Mutating a nanobody against an IPExxxVDY family protein

Target, an IPExxxVDY family protein from Cytophagales, or possibly one domain of it: MIVTERKDLNRKTLNYNVIGIVSTFKEYKVAWHLNQLFDIDLIKKKDEEVRLVNSSVIKISFLEFKIGKRHIKLISNKLKKSSKSNLISSLSNFDFFIIFSKNFFEFEDYDIIDRLKTNNTFQFANFVDINKLKDKYLLSL

Starting nanobody (VHH): EVQLVESGGGLVQAGGSLRLSCVASGITIGGRNLAWYRQPPGNERDWVATISKDRPFYADSVKGRFTVSRDNAKNTLYLQMNSLEPEDTATYYCWDMRSDIWGQGTLVTVSS

Here is the predicted structure of the unmutated complex.
Amino acid sequence: MIVTERKDLNRKTLNYNVIGIVSTFKEYKVAWHLNQLFDIDLIKKKDEEVRLVNSSVIKISFLEFKIGKRHIKLISNKLKKSSKSNLISSLSNFDFFIIFSKNFFEFEDYDIIDRLKTNNTFQFANFVDINKLKDKYLLSL
Amino acid sequence: EVQLVESGGGLVQAGGSLRLSCVASGITIGGRNLAWYRQPPGNERDWVATISKDRPFYADSVKGRFTVSRDNAKNTLYLQMNSLEPEDTATYYCWDMRSDIWGQGTLVTVSS
């Protein structure tokens, strides 16, 4: 079991975007839809254990796909068996986040959102400005 | 235990060719996202090529000169490197995305 410490001790990583997703689908179904919509292959990884700033440890459930510097993660905002119900408490309305390198998609930002909403697959999706988040260190590639 | 072992590196003249191999154990490579990276002397590790669902992807610097492939029967990932340039000098590593396991690397030196 590897416990990851995520601190901004080095240079900031500002070359990625975050989209929040509202959906009642389970994680595997969200991933399946994303794989179909964007022709990618998100693969479930072992849960990542992360030490919070207050020293407590949580488990983050995620899937990942990477081609060189093109990198995307799907992360659940719901925590299992934890006193903390959401990974990002200030964004509790979102069920999932996708985090992706800025050049990951060959689409304009509005086209990405439109594609996510196709056929009412997800109830809501929008970009999230992580620079304003106190806990942005939890949303990283 | 997942292990990746690279081989096939060596010294080659500019314009020459080499074929690198990455033998996997503890996993079956079919269908996996597998990649080659390289680390030039004194530099960061750079992406070279990926194979995912039998679709190859290449860095711009190697497109048309390098070919990534796999042989499921031998559980081996390959990198065919043609028209080698001195800038291709590096230690080459294979990587399995699912396990996040790297090989030990194999050194390629391209002389002018």

Numbering is sequential along each chain and follows no antibody scheme. The site centres on two target stretches, D39 to K45 and F65 to G68. The binder's CDR2 faces target D39, D41 and I67, CDR1 reaches K66, and CDR3 lies over I43, F65 and K66. The binder's framework residue W47 rests on target I67 and G68. All structures and binding effects here are computational predictions, not measurements.

The first candidate changes T to R at position 50, a CDR2 residue resting against target I67. This variant is predicted to bind far less strongly than the starting design, which remains the baseline. No reliable pose emerges; a long, charged side chain may fit poorly beside the nonpolar I67.

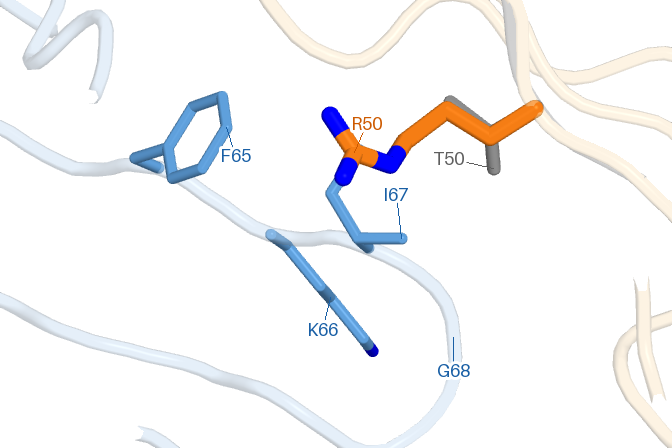
T to R at position 50, overlaid on the earlier pose, with the old side chain gray, the new one orange and target F65 to G68 blue. Each close-up shows one of several predicted models, with close polar atoms joined by dashes; the text counts only contacts that most of the models share.

Next is R to G at position 98, where the CDR3 arginine leans on target I43. The result is expected to be a much poorer binder than the baseline. Its placement is uncertain, but glycine leaves nothing to cover I43 and may also loosen the loop.

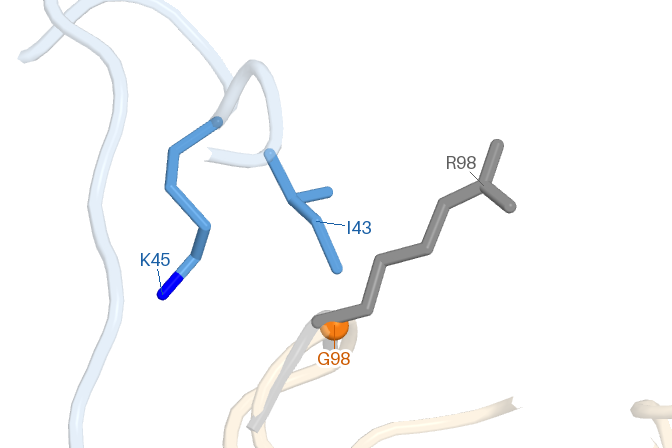
R to G at position 98, overlaid on the earlier pose, with target I43 and K45.

R to L at position 98 changes the same contact with target I43. Binding-wise, this variant is predicted to be about unchanged, and the baseline stays. Leucine only grazes target I43, K44 and K45, yet its nonpolar bulk may stand in for arginine's hydrocarbon stem. The charge seems dispensable in this background.

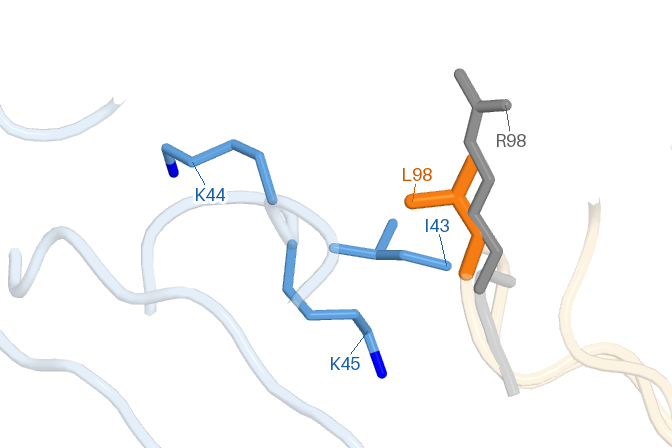
R to L at position 98, with target I43, K44 and K45.

S to V at position 52 alters a CDR2 serine that brushes target F65 and I67. With valine in place, the binder is expected to underperform the baseline. The pose is unresolved; perhaps this spot needs a smaller or more polar side chain.

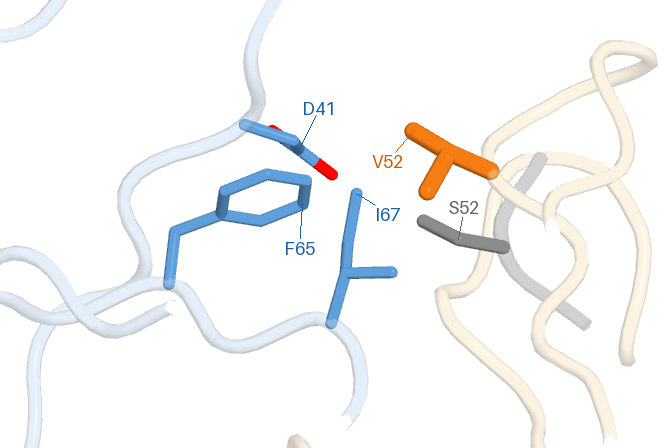
S to V at position 52, with target D41, F65 and I67.

D to L at position 100 replaces a CDR3 aspartate in faint contact with target K45. The takeaway: predicted binding deteriorates sharply. There is no dependable pose to inspect, but the acid may attract K45 or help shape CDR3.

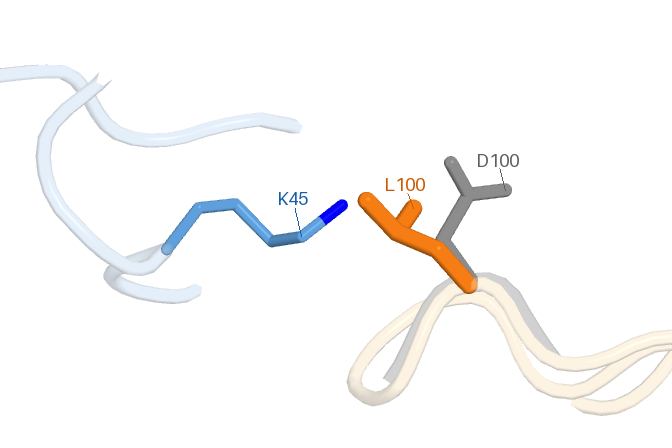
D to L at position 100, overlaid on the earlier pose, with target K45.

R to Q at position 98 returns to the arginine lying against target I43. The variant is predicted to bind less strongly, and it finds no convincing placement. Since leucine is tolerated, glutamine may offer I43 too little nonpolar surface.

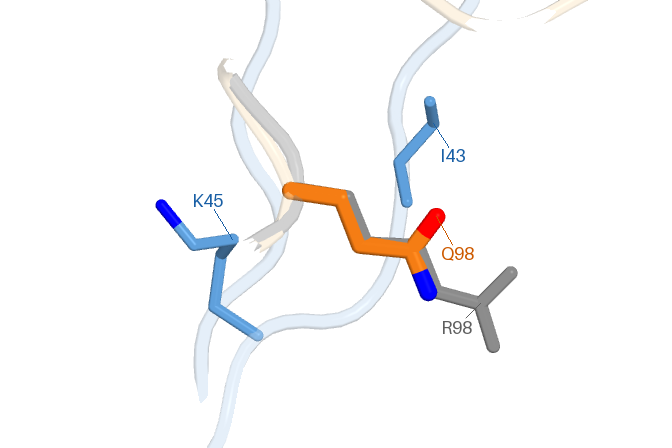
R to Q at position 98, overlaid on the earlier pose, with target I43 and K45.

D to T at position 100 swaps the aspartate near target K45 for a small, neutral, polar residue. This is modelled as a far poorer binder than the baseline, with no settled pose. Neither threonine nor leucine substitutes, which suggests that the carboxylate matters more than its light contact implies.

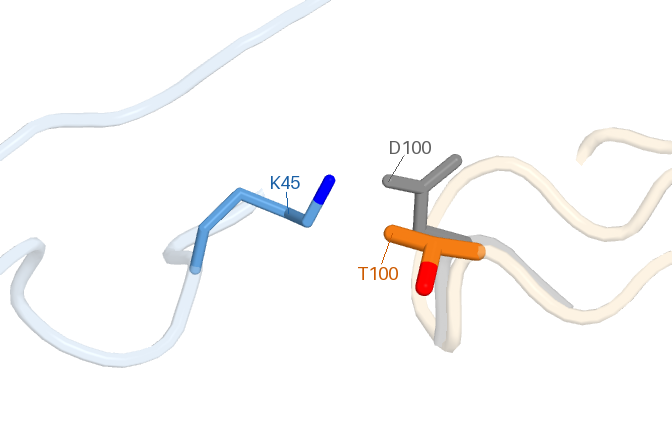
D to T at position 100, overlaid on the earlier pose, with target K45.

N to V at position 33 replaces a CDR1 asparagine that hydrogen-bonds to the backbone of target K66. In modelled binding, the variant is improved, and it becomes the baseline. Valine sits against target D41, I43 and F65. Binder S52 now meets F65, and binder R55 and R98 gain hydrogen bonds to target D39 and K45 respectively, while binder T50 leaves I67. Covering the hydrophobic I43 and F65 plausibly outweighs the lost hydrogen bond.

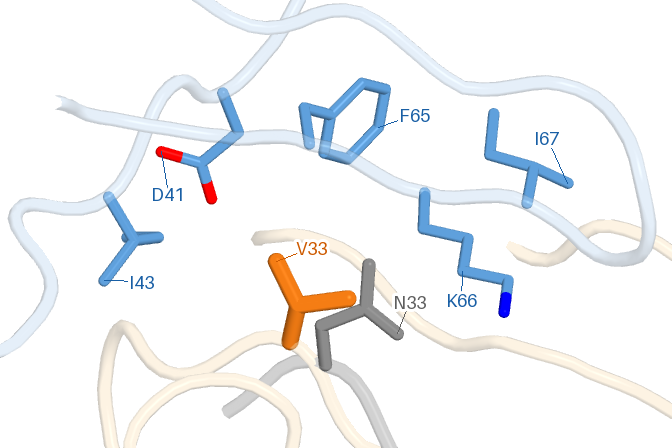
N to V at position 33, with target D41, I43, F65, K66 and I67.

F to G at position 57 changes the CDR2 residue whose ring lies on target I67. With glycine in place, the binder is predicted to fall far short of the baseline. No trustworthy pose results, and the ring is probably needed to bury I67.

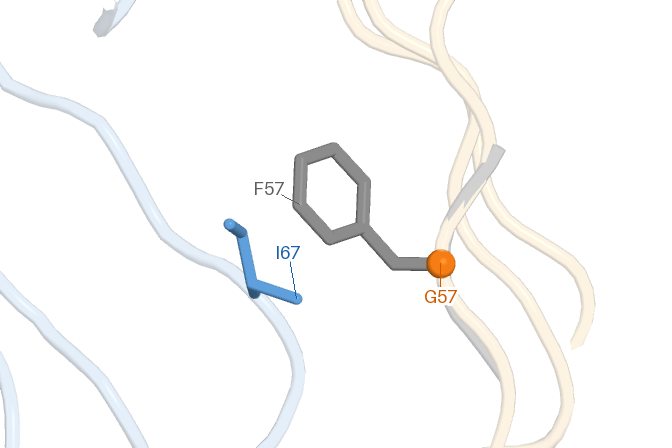
F to G at position 57, overlaid on the earlier pose, with target I67.

V to K at position 33 puts a positive charge where valine touches target D41, I43 and F65. The takeaway: computed binding deteriorates greatly. The binder's placement is unclear, but the cost of fitting a long, charged residue against I43 and F65 may exceed any attraction to D41.

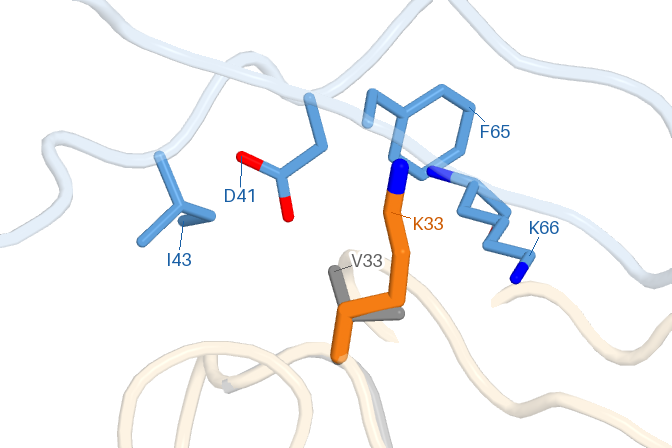
V to K at position 33, overlaid on the earlier pose, with target D41, I43, F65 and K66.

M to Q at position 97 alters a CDR3 residue that contacts target I43, F65 and K66 and hydrogen-bonds through its backbone to K45. The variant is predicted to bind more strongly and is carried forward. Glutamine keeps these contacts and adds a hydrogen bond to the K66 backbone, while binder K53 loses its packing against target D41. The gain likely comes from a side chain of similar length that also satisfies an exposed backbone group.

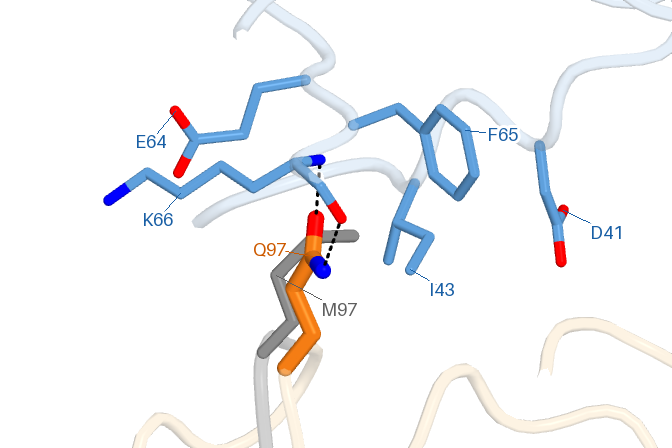
M to Q at position 97, with target D41, I43, E64, F65 and K66.

The next candidate combines G to S at position 30 with K to R at position 53. The CDR1 glycine has no steady target contact, and the CDR2 lysine now only skims target I40 and D41. The pair is expected to be on par with the baseline and is not kept. S30 makes no lasting contact either, while R53 forms a salt bridge with target D39 and a hydrogen bond to the I40 backbone. Binder R98 loses its backbone bond to target K45, which may offset those gains.

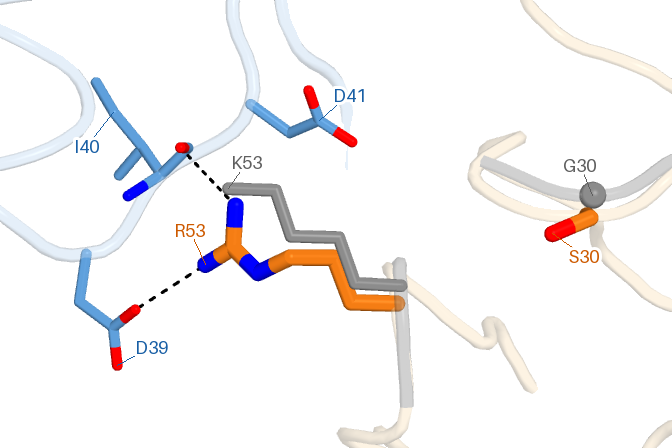
G to S at position 30 and K to R at position 53, with target D39, I40 and D41.

V to A at position 33 now accompanies K to R at position 53, changing the valine on target D41, I43 and F65 and the lysine near I40 and D41. With both in place, the binder is predicted to outperform the baseline, and both are kept.

The pose shifts. A33 touches only target F65, while R53 lies against target N35 and D39 and hydrogen-bonds to Q36 and the backbones of N35 and I40. Binder S52 trades its contacts with target D41 and F65 for a bond to the D39 backbone. Binder R55 gives up its own bond to that backbone, settles against D39 and forms a salt bridge with target E106. The smaller alanine may let the binder move so that arginine reaches the target helix, but neither mutation is tested alone, so the credit belongs to the pair.

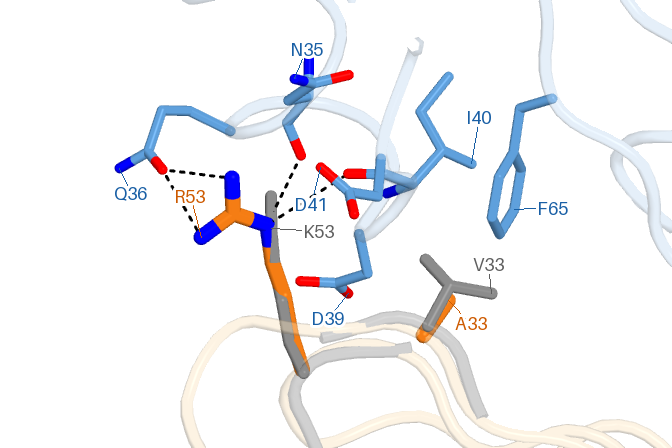
V to A at position 33 and K to R at position 53, with the old binder overlaid on the new pose beside target N35, Q36, D39, I40, D41 and F65.

R to F at position 55 comes with Q to Y at position 97. The arginine engages target D39 and E106; the glutamine touches I43, F65 and K66 and bonds to the K66 backbone. Binding-wise, the variant is predicted to be impaired. F55 stays on D39 without the E106 salt bridge, which binder K63 takes up. Y97 keeps I43 and F65 and bonds to the backbones of target E64 and F65, but loses K66. Either mutation could be responsible.

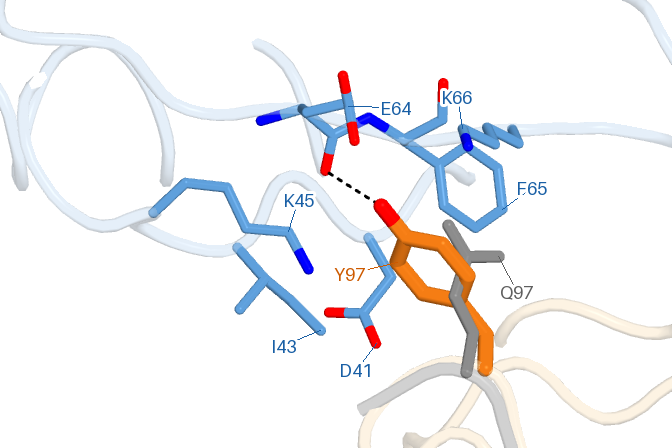
Q to Y at position 97, with target D41, I43, K45 and E64 to K66.

Q to W at position 97 is paired with R to Y at position 98. The glutamine holds target I43, F65 and K66, and the arginine, besides touching I43, now has a salt bridge with target D41. The takeaway: expected binding deteriorates steeply. W97 spreads across target D41, I43, K45 and E64 to K66 and bonds to the D41 backbone, while Y98 keeps only I43. Wider contact apparently cannot replace the K66 hydrogen bond and the salt bridge, though the two mutations' effects cannot be separated.

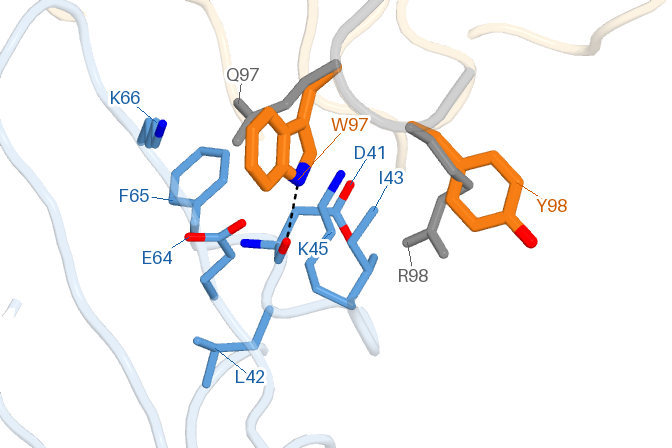
Q to W at position 97 and R to Y at position 98, with target D41 to I43, K45 and E64 to K66.

R to W at position 98 changes only the arginine that engages target D41 and I43. It is expected to make a poorer binder than the baseline. Tryptophan still covers I43 and gains a backbone hydrogen bond to target K45, but the salt bridge is gone, suggesting that the charge is useful in this pose.

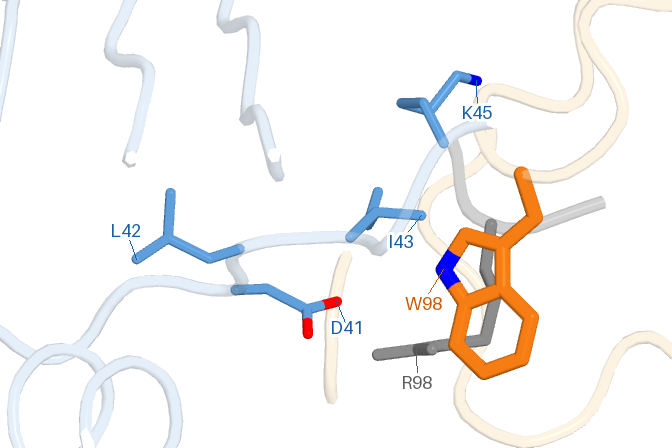
R to W at position 98, with target D41, L42, I43 and K45.

The best design carries N to A at position 33, K to R at position 53 and M to Q at position 97. It is predicted to bind far better than the start, with a confidently modelled interface.

Final sequence: EVQLVESGGGLVQAGGSLRLSCVASGITIGGRALAWYRQPPGNERDWVATISRDRPFYADSVKGRFTVSRDNAKNTLYLQMNSLEPEDTATYYCWDQRSDIWGQGTLVTVSS

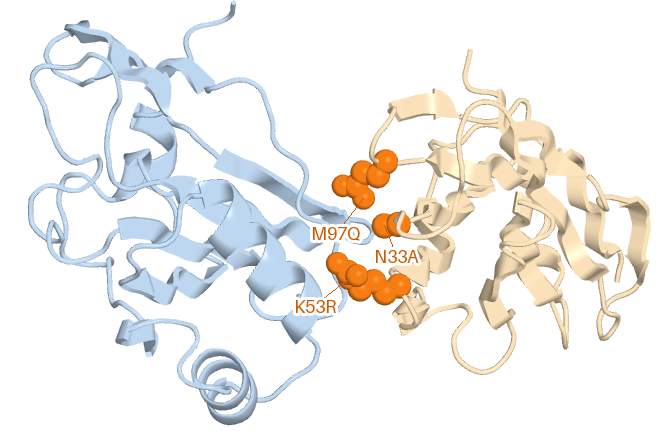
The final complex, with the target pale blue, the binder pale orange and the side chains that differ from the start as orange spheres.

Against this target, the predictions favor hydrophobic cover bordered by well-placed polar groups. The binder's aromatic W47 and F57 cover target I67, and a small nonpolar residue at position 33 meets target F65. Glutamine at 97 lies across target I43 and F65 while bonding to the K66 backbone. Serine at 52 bonds to the backbone of target D39, and arginines at 53, 55 and 98 reach the target's N35 and Q36, E106 and D41 respectively.

The predictions also favor keeping the binder's D100. They argue against long, charged residues at 33 or 50, valine at 52, glycine at 57 or 98, and glutamine or tryptophan at 98. Aromatic residues at 55 and 97 also look unfavorable, although that evidence comes only from paired mutations.